Edits to a minibinder against a VapC family toxin

The target was a type II toxin-antitoxin system VapC family toxin from Alienimonas chondri. Its site combined helices and loops, with nonpolar patches set among basic side chains. The binder was a helical protein of 66 residues. All structures, and every gain, loss or preservation of binding, were computed rather than measured.

Target sequence: MSGRTLIDASVLVAAFNARDPRHAACVRAVGQAASPALTTWPVLTEAFYLLRRYRGAVSKIIALVRKGDLSVEPPPPGFLDWYEAYAATYADREVDLADASLVRLAELRGVDTILTLDRKDFSVYRIGVTGAFRILPEDAD

Starting binder: DEEEDEAMNEIFDLLLEHGFEEAQRMIARMANDPGSSPAERRIARIQLDLMENPEAAERFFRKLEN

Co-folded model of the target and the binder:
């Protein structure tokens, strides 16, 4: 069970930005996650881009990876074919590639807990056929 | 706010270069020094509060320590 938490770019970015109103909740969520939290290369690319003006933030995320607190998982074989099919099942919305990478990782690892601020998207995405994400951090209400 | 961004960069530098307790003392000094800018004091206060309360937030900052 420990180390079975996925993390999205939104929570990473907010955890390194004290001006974000969700900063405290994201810091707590990352602190509570058992090491390692799992993420993917598309997510890391997005997070690094969004944090590029905070010179220490990227270095600190790299340190988290080095120390085993964050694990950046490669795409599985056939990921893009899987992505095209998966996105097609959501005709009413665009499925972001980074989001899809977390969905696939969740499926392959048997993980359902995700740290994300994008509740409207992740509440809709299914893991496999019927799996639902457990989304953290929860709002105070 | 560019001044708050710079304060945040300074705090990350402290965390990168020092252990948790030493960085905490330096951030506390920044938060309380009348010579610090208003931005520095505000950002340092936010981070200091999180470093000690709640415990989950403290665990995040301990993951960052050098």
């Amino acid at each position: 069970m420990s180390g079975r938490t996925l993390i999205d770019a939104s929570v990473l970015v907010a955890a390194f930005n004290a001006r974000d109103p969700r900063h405290a909740a994201c810091v707590r969520a990352v602190g509570q996650a058992a090491s390692p939290a799992l993420t993917t290369w598309p997510v890391l690319t997005e997070a690094f881009y969004l944090l590029r003006r905070y010179r220490g933030a990227v270095s600190k995320i790299i340190a988290l990876v080095r120390k085993g607190d964050l694990s950046v998982e490669p795409p599985p074989p056939g990921f893009l074919d899987w992505y095209e099919a998966y996105a097609a099942t959501y005709a009413d919305r665009e499925v972001d590639l980074a989001d899809a990478s977390l969905v696939r990782l969740a499926e392959l690892r048997g993980v359902d807990t995700i740290l994300t601020l994008d509740r409207k998207d992740f509440s809709v995405y299914r893991i496999g056929v019927t799996g639902a994400f457990r989304i953290l951090p929860e709002d105070a209400d | 706010d560019e001044e708050e961004d710079e304060a945040m960069n300074e705090i990350f530098d402290l965390l990168l270069e020092h252990g948790f307790e030493e960085a905490q003392r330096m951030i506390a000094r920044m938060a309380n020094d009348p010579g610090s800018s208003p931005a520095e004091r505000r950002i340092a206060r936010i981070q200091l509060d999180l470093m000690e309360n709640p415990e989950a937030a403290e665990r995040f900052f301990r993951k960052l320590e050098n």

Binder helix 1 lay against target F16, A18, R19 and the stretch from R53 to K60. Helix 3 met target A18, H23 and A24, and helix 4 reached from target A15 and F16 across V27 to A33 and on to D69. Each design was compared with its parent, the best design up to that point. Edited positions always belong to the binder.

1. L50R+R59I+E65K changed a helix 3 leucine resting on target H23 and A24, a helix 4 arginine hydrogen-bonded to the target G31 backbone, and a loop glutamate whose backbone bonded to target K67. Once these edits were introduced, the predicted binding became much weaker. No reliable bound arrangement emerged, and the loss could not be assigned to any one edit.

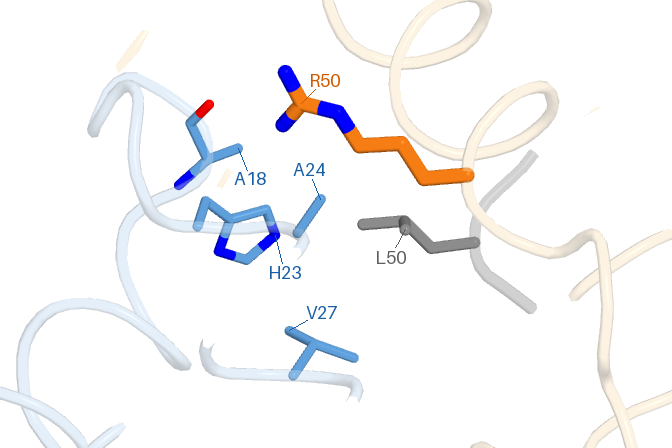
L50R near target A18, H23, A24 and V27, with the variant laid onto the parent's pose; in close-ups the old side chain is gray, the new one orange and target residues blue. Only one of the repeated predictions is pictured each time, with dashes for its possible hydrogen bonds; some don't hold up in repeat predictions, and the text doesn't count them.

2. K63R replaced a helix 4 lysine that bonded to the backbone of target V30 and A33, touched target D69 and bonded through its own backbone to target K67. The edit was predicted to render the binder less potent. The complex was too uncertain to explain why this charge-preserving swap hurt.

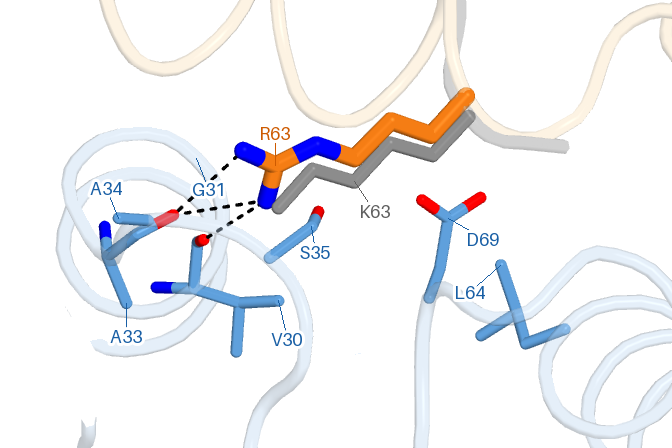
K63R with target V30, G31, A33, A34, S35, L64 and D69.

3. L16Y+L50F+K63A altered the helix 1 leucine against target K60, the leucine against target H23 and A24, and the lysine bonded to target V30 and A33. The binder bearing them was predicted to engage the target far less tightly, and could not be placed with confidence. Added aromatic bulk or the loss of the lysine's hydrogen bonds may have contributed.

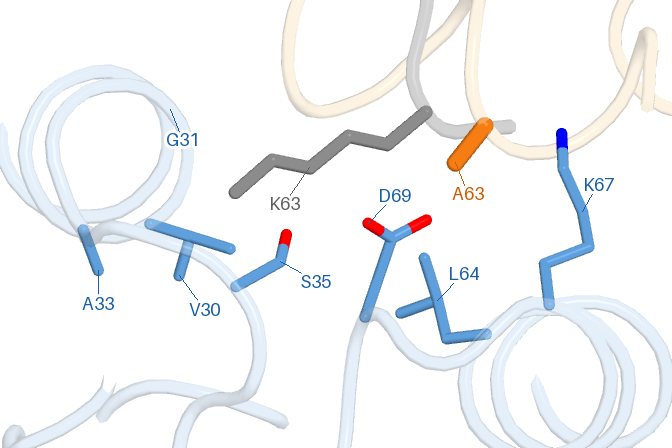
K63A near target V30, G31, A33, K67 and D69, with the variant laid onto the parent's pose.

4. A56P replaced a helix 4 alanine lying against target R28 and Q32. With proline introduced, the binder became weaker in the prediction. The ring kept those contacts and reached target G31, but binder P54 lost touch with target R28. A second proline so close by may have distorted the turn into the helix.

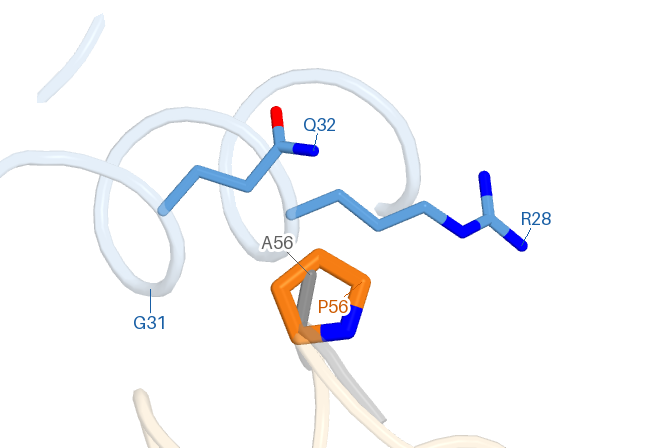
A56P with target R28, G31 and Q32.

5. L50Q changed only the leucine against target H23 and A24. It was predicted to make the binder much less potent. No dependable pose was found, but a polar amide probably made a poor substitute for leucine over this largely nonpolar patch.

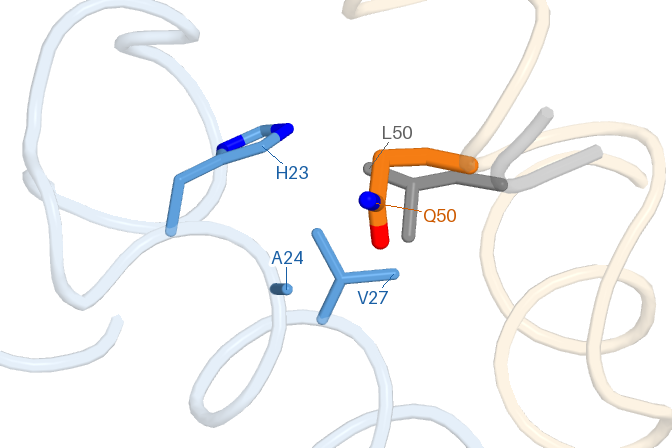
L50Q with target H23, A24 and V27.

6. E65R reversed the charge of the loop residue whose backbone bonded to target K67. This binder was expected to engage less tightly than the parent. Its placement was uncertain, although repulsion from the target lysine was a plausible cause.

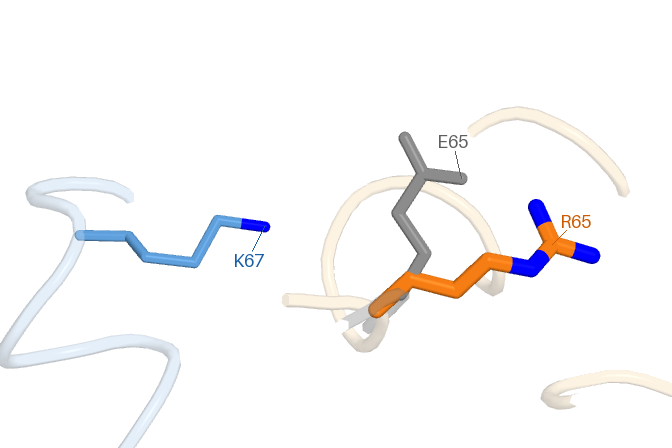
E65R with target K67.

7. F12Y+P54D+K63R changed the helix 1 phenylalanine against target F16, G56 and A57, the loop proline against target R28, and the lysine bonded to target V30 and A33. Once they were introduced, the predicted binding became much tighter, and this design became the parent. Y12 kept the ring contacts and added a hydrogen bond to the target F16 backbone. D54 formed a salt bridge with target R28, and R63 extended its backbone bonding to target G31. These polar pairings plausibly helped, but none could be credited separately, and K63R alone had been unfavorable.

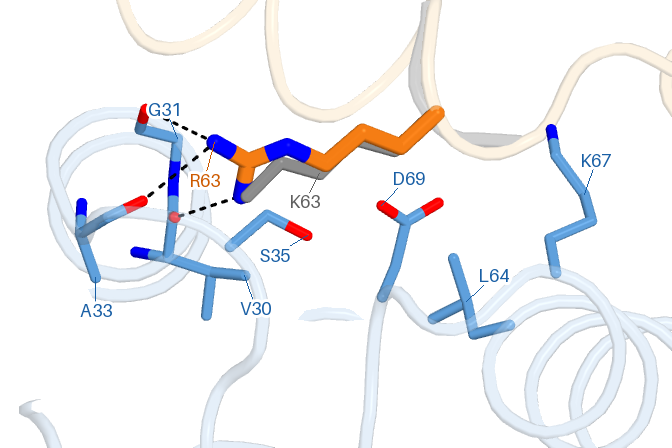
K63R with target V30, G31, A33, S35, L64, K67 and D69.

8. R63Y replaced the arginine bonded to the backbone of target V30, G31 and A33. The edit was predicted to lower potency. Tyrosine kept the bond to A33 and the contacts with target K67 and D69, but lost V30 and G31. Its hydroxyl probably could not serve a cluster of carbonyls as a guanidinium group could.

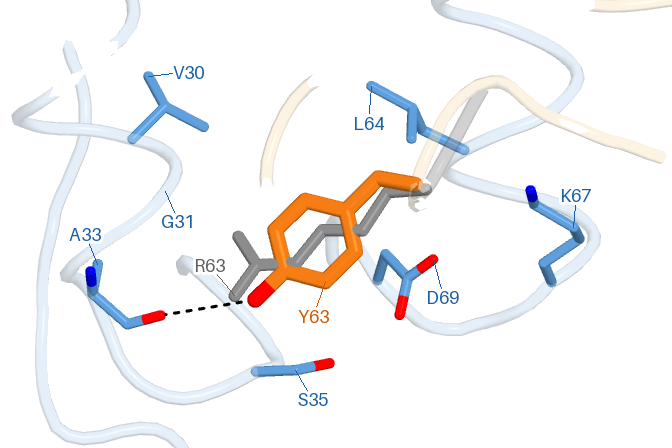
R63Y with target V30, G31, A33, S35, L64, K67 and D69.

9. E4D+F60K+L64F altered a helix 1 glutamate paired with target R19 and two helix 4 residues: the phenylalanine against target A15, F16, V27 and V30, and the leucine against target F16, K60 and L64. The resulting binder was predicted to engage far less tightly. It had no trustworthy pose. Placing a charge on the nonpolar patch at position 60 was a likely cost, though that edit was not isolated.

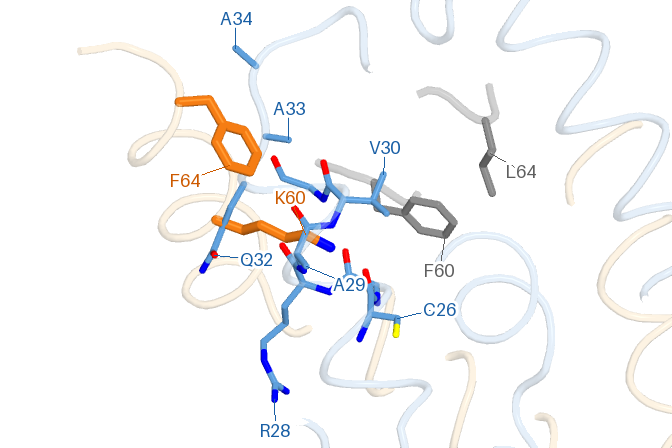
F60K+L64F near target residues C26 through A34, with the variant laid onto the parent's pose.

10. M8Y replaced a helix 1 methionine touching target N17, A18 and Y54. Once tyrosine was introduced, the modelled binding became weaker. The ring lay against target A18 and R19 but missed Y54, while binder D5 and N9 lost hydrogen bonds to target Y54 and R53, respectively. The large ring may have displaced its neighbors.

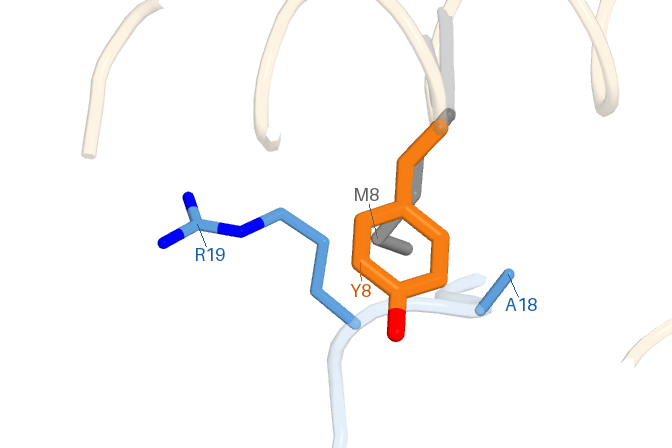
M8Y with target A18 and R19, with the old binder laid onto the new pose.

11. L50N changed the helix 3 leucine, which in this parent rested on target A24. It was predicted to render the binder much less potent. Asparagine bonded to target H23 but gave up the A24 contact. As with glutamine, a polar group apparently could not replace nonpolar packing here.

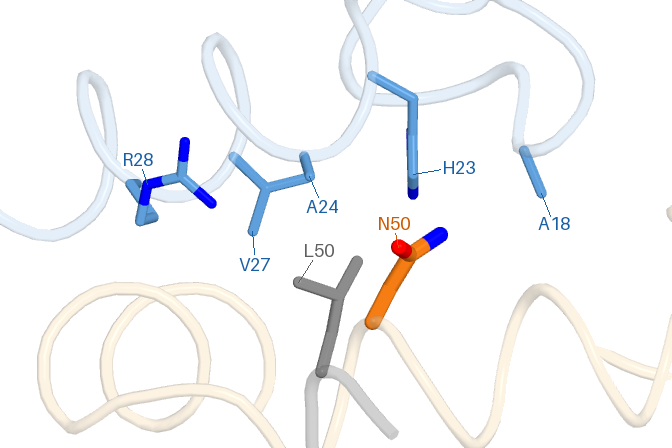
L50N with target A18, H23, A24, V27 and R28.

12. E65R was tried again in the newer parent, where the backbone of E65 still bonded to target K67. The binder was predicted to engage far less tightly. That bond survived, but the backbones of binder L15 and L64 lost their bonds to target K60, and binder Q47 lost its bond to target H23. Both results with E65R suggested that positive charge was unwelcome near the target's lysines.

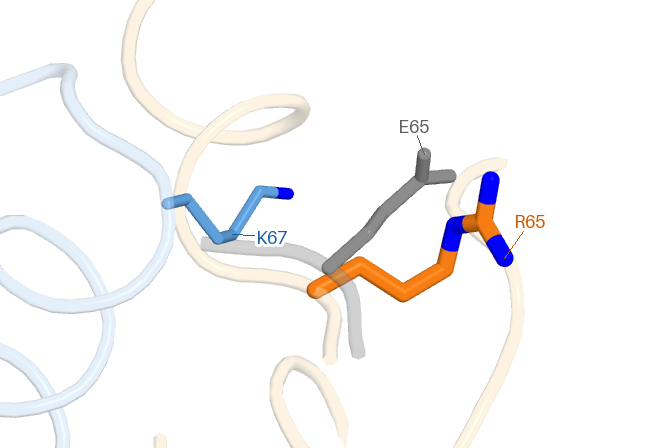
E65R with target K67.

13. M8I replaced the methionine against target N17, A18 and Y54. With isoleucine introduced, the binder was predicted to be tighter, and it became the parent. I8 touched target A18 and R19 and, unlike tyrosine, kept Y54. A compact, less flexible hydrophobic side chain probably fitted this space better.

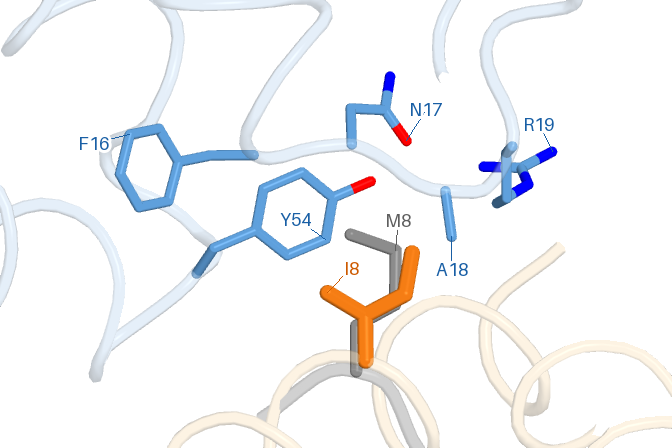
M8I with target F16, N17, A18, R19 and Y54.

14. N9D changed a helix 1 asparagine that lay against target Y54 and R55 and bonded to the backbone of target R53 and R55. It was predicted to reduce potency. Aspartate bonded to the backbone of R55 and G56 but lost R53, and binder Y12 shifted its bond from target F16 to A15. Despite the basic surroundings, the position seemed to need an amide that could donate to a carbonyl.

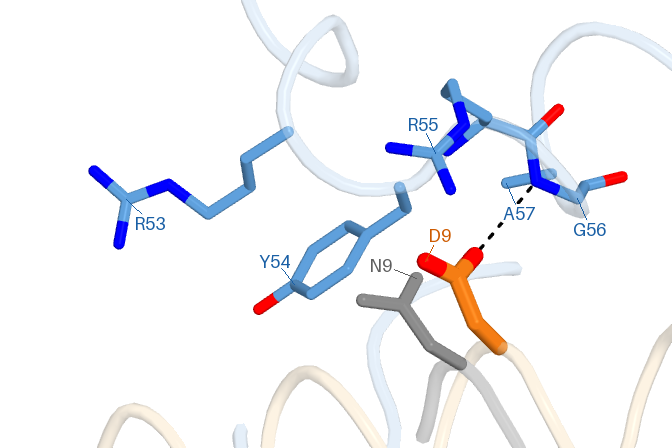
N9D with target R53, Y54, R55, G56 and A57.

15. I46V shortened a helix 3 residue that only grazed target A18 and H23. This binder was predicted to engage about as tightly as the parent, which was retained. Valine remained just as peripheral, so the missing carbon probably mattered little.

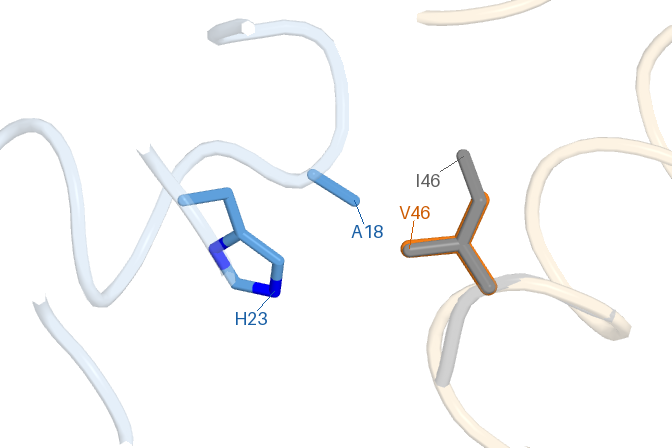
I46V with target A18 and H23.

16. F20L changed a helix 2 residue with no persistent target contact. Once it was introduced, the predicted binding became tighter, and this design became the parent. Leucine also stayed off the target, but binder Y12 gained contact with target A57 and K60, and binder L50 met target V27 as binder F61 left it. The benefit was presumably indirect, perhaps through repacking of the binder's helices.

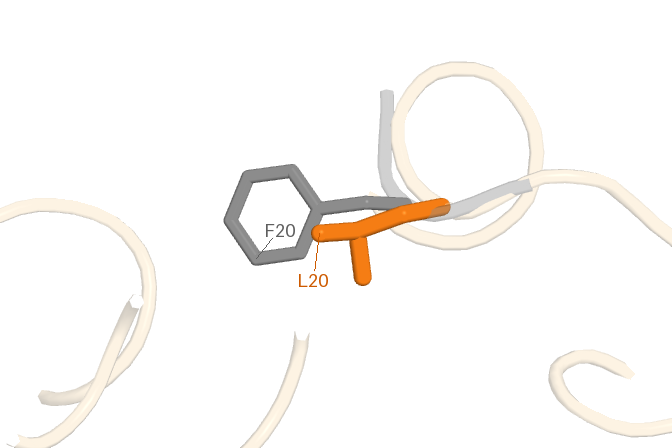
F20L, with no target residue close enough to be drawn.

17. Q47K+L50W+R59L altered the helix 3 glutamine touching target A18 and bonded to H23, the leucine against target A24 and V27, and the arginine bonded to target G31. Together they were predicted to make the binder far less potent. W50 kept the leucine's partners, but K47 made no lasting contact and L59 only brushed G31. Binder E4 and D5 also lost salt bridges to target R19 and R53, respectively. The lost polar contacts were a likely cause, though no single edit could be blamed.

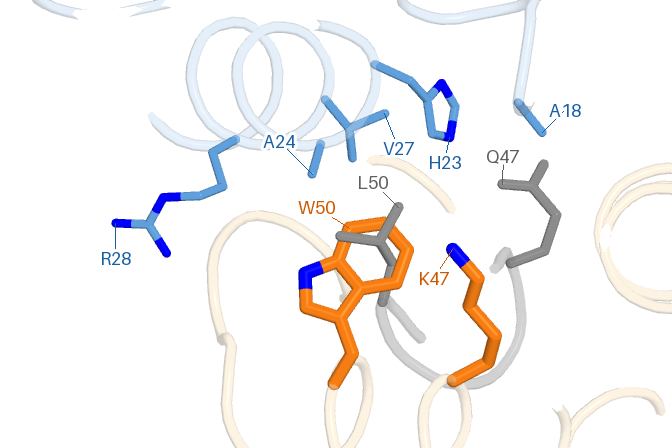
L50W+Q47K with target A18, H23, A24, V27 and R28.

The best design carried M8I+F12Y+F20L+P54D+K63R. It was predicted to bind much more tightly than the starting binder, with a confidently modelled interface.

Final binder: DEEEDEAINEIYDLLLEHGLEEAQRMIARMANDPGSSPAERRIARIQLDLMENDEAAERFFRRLEN

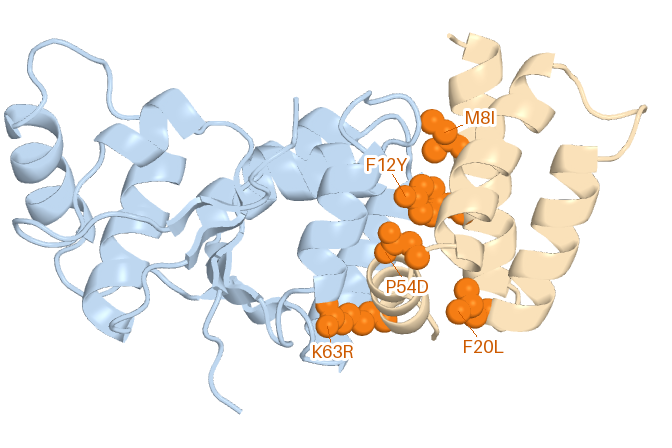
The final complex, with the target pale blue, the binder pale orange and side chains that differ from the start as orange spheres.

Overall, the predictions favored nonpolar contacts bordered by well-matched polar groups. On the binder, this meant compact isoleucine at 8 against target A18 and Y54, and leucine at 50 over target A24 and V27. Binder F60 and L64 covered the patch around target F16, although they were tested only together with another edit. Leucine was preferred to phenylalanine at 20, away from the interface, while position 46 tolerated valine.

Among the binder's polar positions, the predictions favored asparagine at 9 and, as a set, Y12, D54 and R63, which engaged the target's backbone and its R28. Acidic E4, D5 and E65 lay beside basic target residues, while Q47 and R59 supplied hydrogen bonds to target H23 and G31. The changes to avoid, by these predictions, were polar side chains at 50, tyrosine at 8 or 63, aspartate at 9, proline at 56 and arginine at 65.